An arginine projects from a helix of the target, N-glycosidase YbiA, and meets a tyrosine and two aspartates of an 89-residue minibinder. Much of the surrounding site is made of loops.

Target sequence: MRQGNYSLEALQMAVRAGEHFDYLFFWGHRPSSSGAITASCFSQWWPSPFEVDGITYASAEHWMMAEKARLFGDESTLLRILSAKSPAEAKAFGRQVSGFNQQVWEENCFESVCKGNVHKFSQHPELGEFLISTRTLVLVEASPVDRVWGIGLAQDDERAGDPLRWNGSNLLGFALMVVRDRIANINKTEE

Starting binder sequence: MLEMEEEDKEILLRMLRKFRDNYDKMSTEEAQKALEEIKEFAKKLKEKYGLEFMALIDSDDYTFEDIAADFYAAFGIEEFFEVLMEIKQ

Here is the predicted structure of the unmutated complex.
Amino acid sequence: MRQGNYSLEALQMAVRAGEHFDYLFFWGHRPSSSGAITASCFSQWWPSPFEVDGITYASAEHWMMAEKARLFGDESTLLRILSAKSPAEAKAFGRQVSGFNQQVWEENCFESVCKGNVHKFSQHPELGEFLISTRTLVLVEASPVDRVWGIGLAQDDERAGDPLRWNGSNLLGFALMVVRDRIANINKTEE
Amino acid sequence: MLEMEEEDKEILLRMLRKFRDNYDKMSTEEAQKALEEIKEFAKKLKEKYGLEFMALIDSDDYTFEDIAADFYAAFGIEEFFEVLMEIKQ
């Protein structure tokens, strides 16, 4: 899998061609007991306030739901999302967006998640350093219950290490790999 | 805010808390079964209380966190919000 082409299809093609990959599994936003940064910071729900064009988003989830509301022109729901007390509340408001169209959202959501996470990981240097430290690992959301953003498998499932057997698209893992590349390029041009 | 019957609240919270406290130790099959049980009960409550905004409860990315968030949004019951917070024993 090459040159920022991060998708399930590209990964599966590379695996079928005999390429070997190493994986980093993550699921959930539970902080470590020591306070050290772990892959839990990859969660859209990790507390990570960031600012875009004068607006503060309390988490990547707030950003994603705000982008959904903007895409469909629902300003009243947008304002509720921006004021949401938690990522959970923001997601619930995002399910109430008027004029929602599944296909349009599916066509736009991956890039929207990438953009929000560029801001998140750029504006929190220790999170950005952690993400970059994963280097070339394939980032995998090992959620047994999310088949869109995760792989639909628990981390210790025998199939989790074989992308040909995944039950989900891993969109969050791939978005984070895109973000890892984008942040690395930003750091180079700012030197 | 809608009013939720105490029995419905207690049953749903118990299921959600059990999932929250154990999700990182569940196999794929255990997690999927537990979520399906929570979803089946949540769907009954969706119909009972007329929670039309929960239309996407069957989607592939609708999880236990969404259930807790939706019931918090519907009823304002703080225990559903607390399910989502990392609370250590």
């Amino acid at each position: 899998m090459r040159q920022g082409n991060y998708s399930l299809e590209a990964l599966q093609m590379a695996v079928r061609a005999g390429e070997h990959f190493d994986y980093l599994f993550f699921w959930g936003h539970r902080p470590s007991s020591s306070g050290a940064i772990t892959a839990s910071c990859f969660s859209q729900w990790w507390p990570s306030p960031f600012e875009v064009d004068g607006i503060t988003y309390a988490s990547a989830e707030h950003w994603m739901m705000a982008e959904k509301a903007r895409l469909f022109g629902d300003e009243s729901t947008l304002l509720r999302i921006l004021s949401a007390k938690s990522p959970a509340e923001a997601k619930a408001f995002g399910r109430q967006v008027s004029g929602f169209n599944q296909q349009v959202w599916e066509e736009n959501c991956f890039e929207s998640v990438c953009k929000g996470n560029v801001h998140k990981f750029s504006q929190h240097p220790e999170l950005g350093e952690f993400l970059i430290s994963t280097r070339t690992l394939v980032l995998v959301e090992a959620s047994p219950v999310d088949r869109v953003w995760g792989i639909g498998l628990a981390q210790d499932d025998e199939r989790a290490g074989d992308p040909l057997r995944w039950n989900g698209s891993n969109l969050l893992g791939f978005a984070l790999m895109v973000v890892r590349d984008r942040i690395a390029n930003i750091n180079k041009t700012e030197e | 805010m809608l009013e939720m019957e105490e029995e419905d609240k207690e049953i749903l919270l118990r299921m959600l808390r059990k999932f929250r406290d154990n999700y990182d130790k569940m196999s794929t099959e255990e997690a999927q079964k537990a979520l399906e049980e929570i979803k089946e009960f949540a769907k009954k409550l969706k119909e009972k209380y007329g929670l039309e905004f929960m239309a996407l409860i069957d989607s592939d990315d609708y999880t236990f966190e969404d259930i807790a968030a939706d019931f918090y949004a519907a009823f304002g019951i703080e225990e559903f919000f607390e399910v989502l917070m990392e609370i250590k024993q």

All structures and binding effects described here are computed predictions, not measurements. Each variant makes one change to the running best, initially the starting binder, and is compared with it.

## T28W

Problem: Binder T28, in helix 2, lies against target P144 and L153 and hydrogen-bonds to D157 and the A154 backbone. What does T28W do?

Solution: Predicted binding is far weaker. The variant cannot be placed reliably on the target, so its contacts are unknown. Tryptophan probably cannot fit where the small hydroxyl side chain sits.

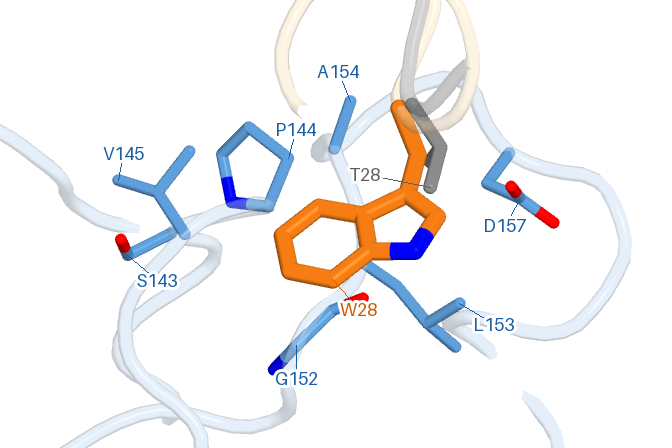
T28W laid onto the earlier design's pose near target L153, A154 and D157, with the old side chain gray, the new one orange and target residues blue. Each close-up shows one of several predicted models, with close polar atoms joined by dashes; a bond that most other predictions lack is treated as absent in the text.

## A73V

Problem: Binder A73, in helix 3, makes no lasting contact with the target. How does A73V fare?

Solution: The modelled interface improves greatly, and this variant becomes the running best. Valine reaches target F93, likely burying hydrophobic surface that alanine is too short to cover.

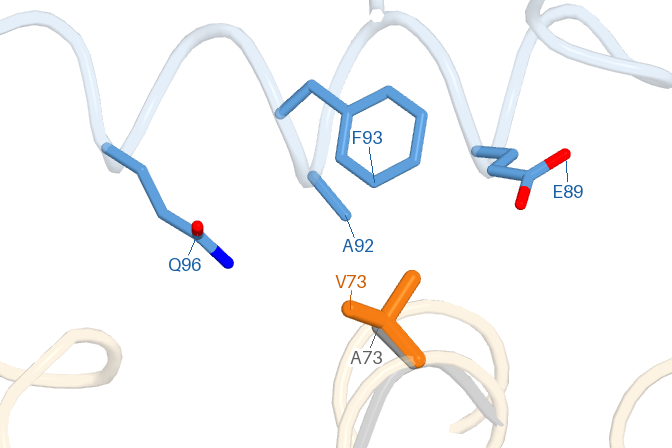
A73V beside target A92 and F93.

## D70H

Problem: In helix 3, binder D70 forms a salt bridge with the target's projecting arginine, R95. What follows from D70H?

Solution: The change is predicted to be strongly deleterious. Histidine touches target A92 and R95 and hydrogen-bonds to the A92 backbone. Being mostly uncharged, it apparently cannot replace the salt bridge, even though binder D61 now pairs with R95.

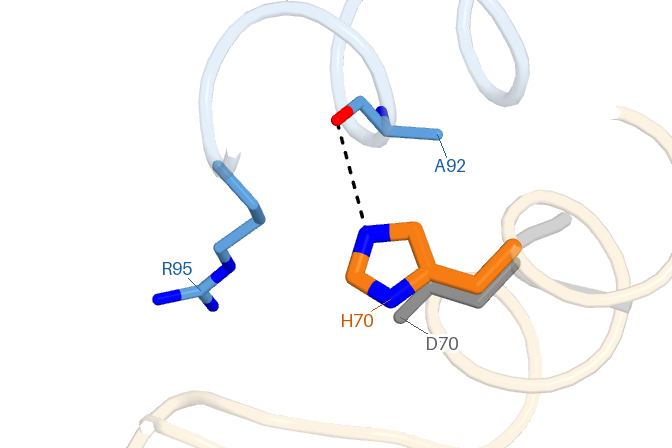
D70H with target A92 and R95.

## E86R

Problem: Binder E86, in helix 4, only grazes target H29 and R30. What is the effect of reversing its charge with E86R?

Solution: The variant scores below the running best. Arginine lies against target H29, P31, W46 and P47, but these added contacts do not explain the decline.

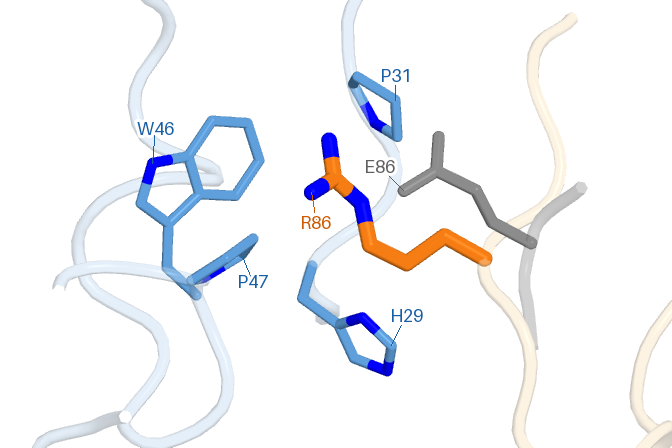
E86R among target H29, P31, W46 and P47.

## L84A

Problem: Binder L84, in helix 4, rests on target A88. How does L84A compare?

Solution: It is expected to be a much stronger binder, and L84A is carried forward with A73V. Alanine hardly reaches target W45 and A88, but backbone hydrogen bonds appear between binder D66 and target R95, and binder M85 and target H29. Less bulk may let the binder settle more closely.

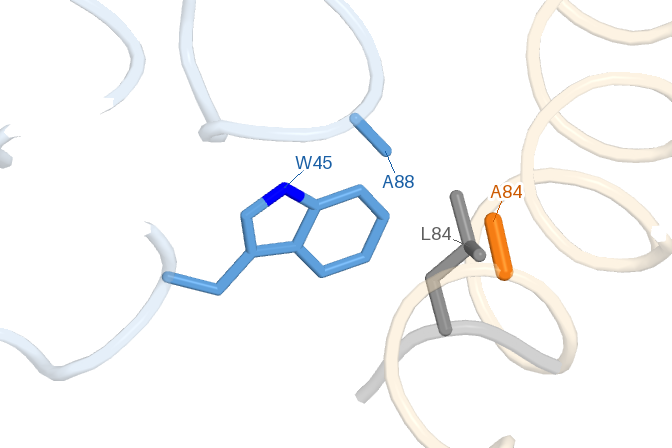
L84A near target W45 and A88.

## F81E

Problem: The ring of binder F81, in helix 4, sits against target S86. What happens with F81E?

Solution: Predicted binding is stronger, so F81E joins the running best. Glutamate hydrogen-bonds to target S86, and binder K88 gains a backbone hydrogen bond with target H29. A polar partner plausibly suits the serine better than a ring does.

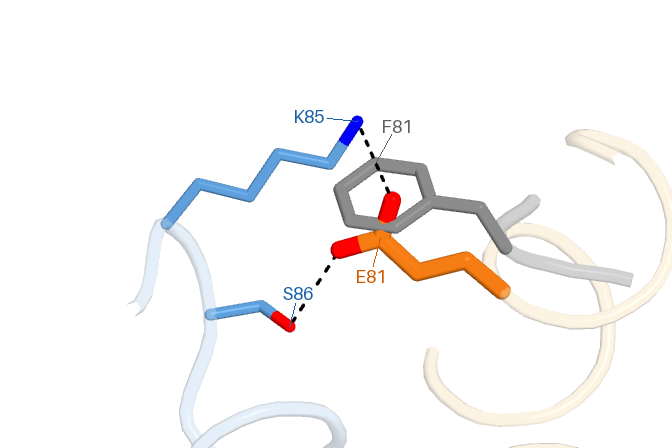
F81E next to target K85 and S86.

## F64P

Problem: Binder F64, at the start of helix 3, brushes target V145. Does F64P alter the picture?

Solution: The change is predicted to be neutral and is not kept. Proline makes fuller contact with V145, and is probably tolerated because a helix's first turn does not need the amide hydrogen it lacks.

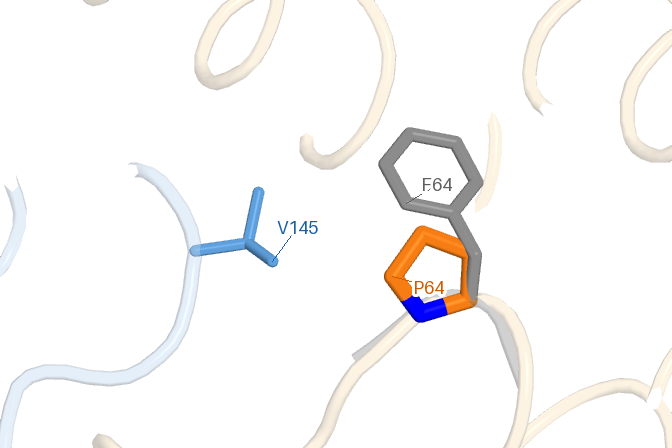
F64P beside target V145.

## V73M

Problem: Binder V73 now touches both A92 and F93 of the target. What does the longer side chain of V73M bring?

Solution: The variant scores about level with the running best, so valine stays. Methionine covers the same residues, suggesting that extra length adds little once this patch is reached.

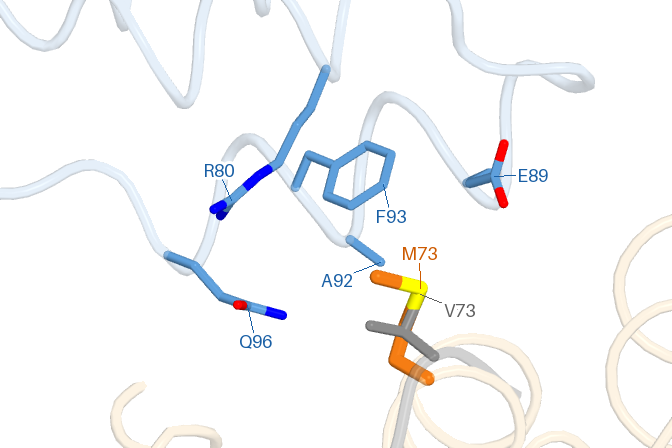
V73M facing target A92 and F93.

## M85W

Problem: Binder M85, in helix 4, nestles against target W45 and P87. How does the interface respond to M85W?

Solution: The modelled interface deteriorates sharply. Tryptophan adds contacts with target H29, P47 and S86 and a hydrogen bond to the W45 backbone. However, binder F19, Q32 and Y72 each lose a contact, so the large ring may shift the whole binder.

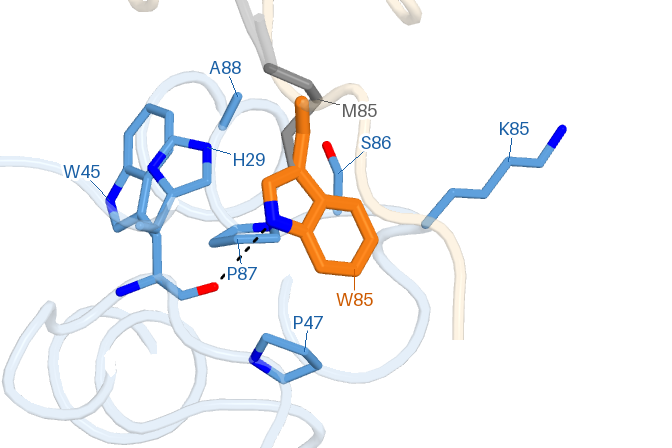
M85W among target H29, W45, P47 and P87.

## M85R

Problem: What if M85R puts a positive charge where the binder's methionine meets target W45 and P87?

Solution: This is expected to be a weaker binder. Arginine only skims target H29 and W45 and leaves P87, probably because a charged group suits that nonpolar surface poorly.

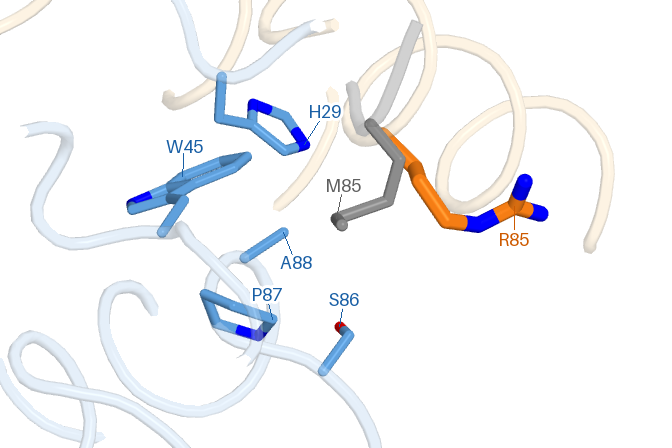
M85R near target H29, W45 and P87.

## T28R

Problem: Binder T28 still touches target L153 and hydrogen-bonds to A154 and D157. How does T28R fare?

Solution: It scores far below the running best. The hydrogen bonds vanish, and the arginine lies against target R159, which loses its salt bridge to binder E29. Lost bonds and charge repulsion are both likely costs.

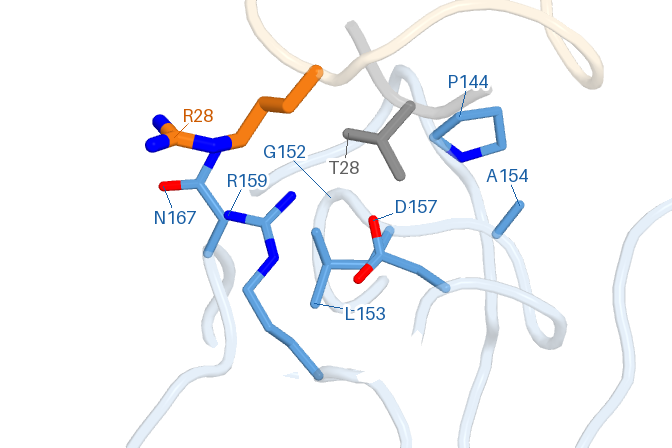
T28R with target A154, D157 and R159.

## F19M

Problem: Binder F19, in helix 1, leans on target W27. What comes of F19M?

Solution: The change is predicted to be deleterious. Methionine loses W27 and barely reaches target V145, while binder K88 parts from target H29. An aromatic ring seems the better match for the tryptophan.

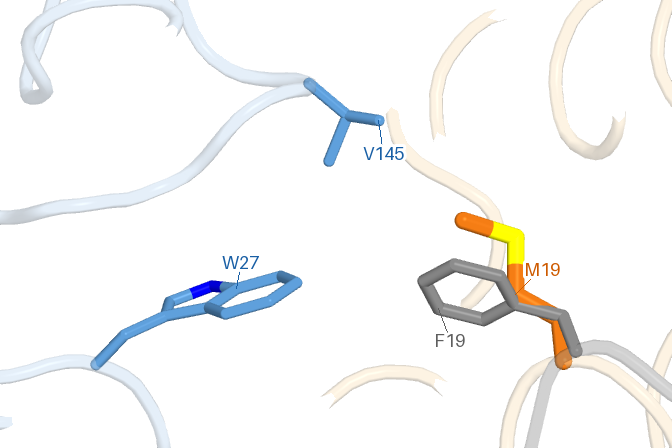
F19M with target W27 and V145.

## T28S

Problem: T28S removes a methyl group from the binder threonine that contacts target L153, A154 and D157. What is the result?

Solution: Predicted binding is essentially unchanged, and threonine stays. Serine keeps the same packing and hydrogen bonds, which suggests that a small side chain with a hydroxyl is what counts.

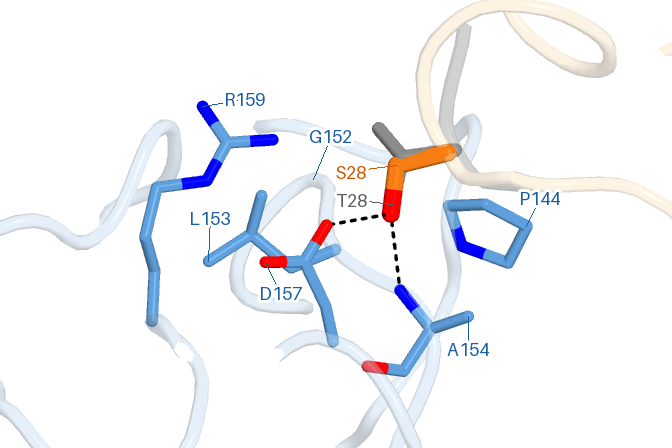
T28S beside target L153, A154 and D157.

## Q32Y

Problem: Binder Q32, in helix 2, hydrogen-bonds to the target backbone at P144 and G152. How does Q32Y compare?

Solution: It is predicted to be neutral and is not adopted. Tyrosine keeps the G152 bond and lies against target V145 and R147. This packing may offset the lost bond to P144 and another between binder T28 and target A154.

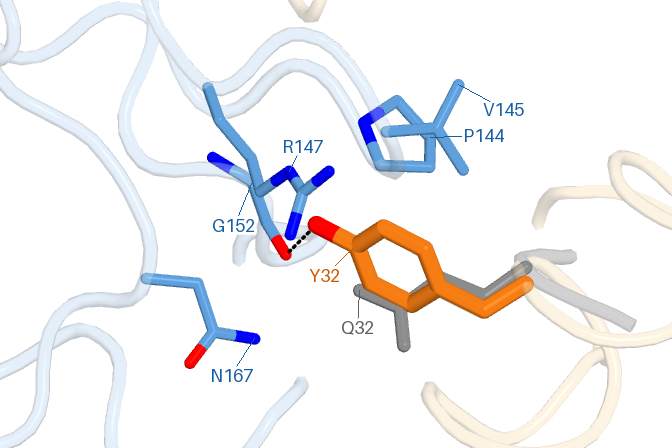
Q32Y among target P144, V145, R147 and G152.

## A69D

Problem: Binder A69, in helix 3, sits against target A88. What does A69D do there?

Solution: Predicted binding is much weaker. Aspartate still touches A88, but binder Y72 and V73 lose target E89 and F93, respectively. The spot is probably too tight for a larger, charged group.

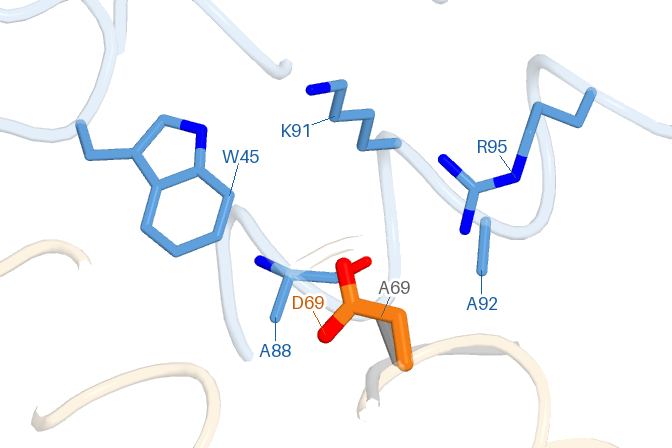
A69D near target A88, K91 and A92.

## Y23W

Problem: Binder Y23, in helix 1, contacts target W27. Does Y23W make a difference?

Solution: The modelled interface holds steady, and tyrosine is retained. Tryptophan also rests on W27, so either aromatic ring appears to serve.

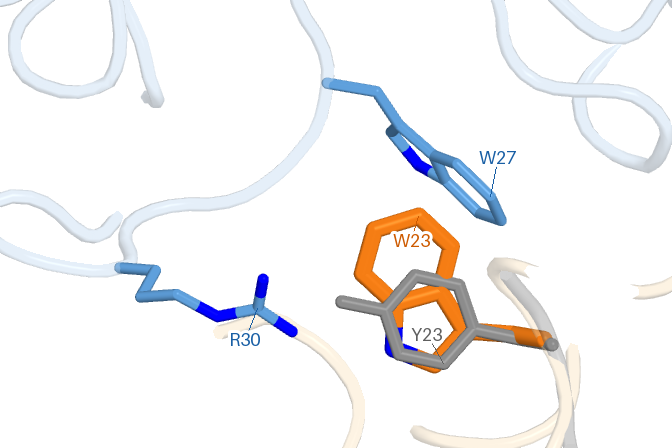
Y23W with target W27 and R30.

## Y62S

Problem: Binder Y62, in the loop before helix 3, lies against target R95. What follows from Y62S?

Solution: The variant is expected to be a far weaker binder. Serine leaves R95 and only brushes target V145, and binder D60 loses its backbone hydrogen bond with target R147. The ring likely both covers the arginine and steadies the loop.

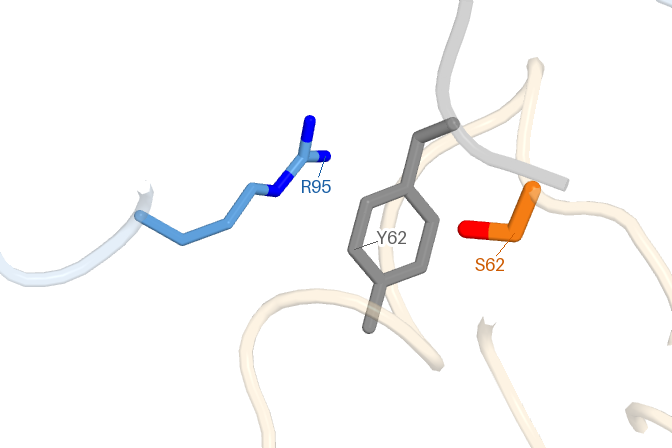
Y62S and target R95.

## M85E

Problem: How does M85E fare, placing a negative charge where binder M85 touches target W45 and P87?

Solution: It scores below the running best. Glutamate hydrogen-bonds to target H29 and keeps W45 but loses P87. As with arginine, a charged side chain seems a poor substitute for methionine's nonpolar fit.

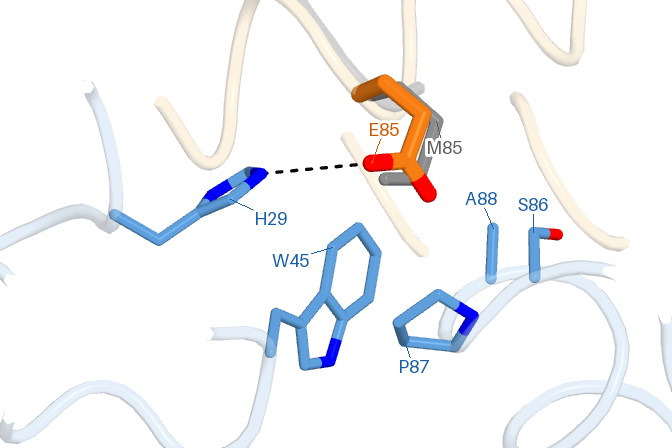
M85E near target H29, W45 and P87.

## What the target wants

The best design overall carries A73V/F81E/L84A. Its interface is modelled with confidence, and its predicted binding is far stronger than that of the start.

Final binder sequence: MLEMEEEDKEILLRMLRKFRDNYDKMSTEEAQKALEEIKEFAKKLKEKYGLEFMALIDSDDYTFEDIAADFYVAFGIEEFEEVAMEIKQ

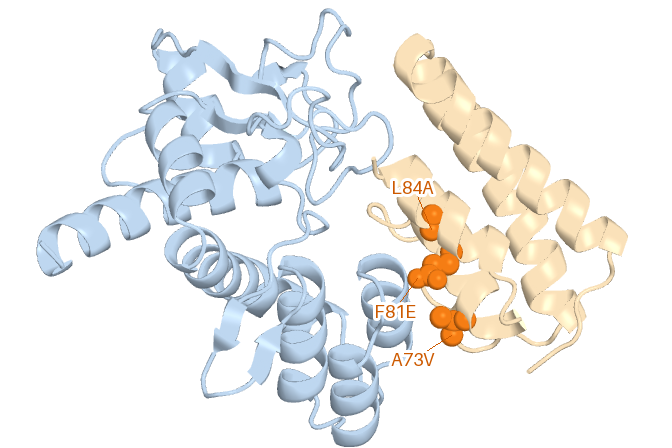
The final complex, with the target pale blue, the binder pale orange and the side chains of A73V/F81E/L84A as orange spheres.

The predictions favor surrounding target R95 with acidic side chains at binder positions 66 and 70 and an aromatic ring at 62, although 66 is not varied here. Along the target surface from S86 to F93, they favor alanine at binder positions 69 and 84, a hydrophobic residue such as valine or methionine at 73, and hydrogen-bonding glutamate at 81.

Against the target's other loops, the preferred binder has a small hydroxyl side chain at 28 for target A154 and D157, aromatic rings at 19 and 23 for target W27, and methionine at 85 for target W45 and P87. Binder positions 23, 32 and 64 each tolerate the one alternative tried.

The predictions argue against large residues at binder position 28, aspartate at 69, charge or tryptophan at 85, arginine at 86, and removal of the acid at 70 or the rings at 19 and 62. They favor side chains that match the local space and chemistry over those that simply touch more of the target.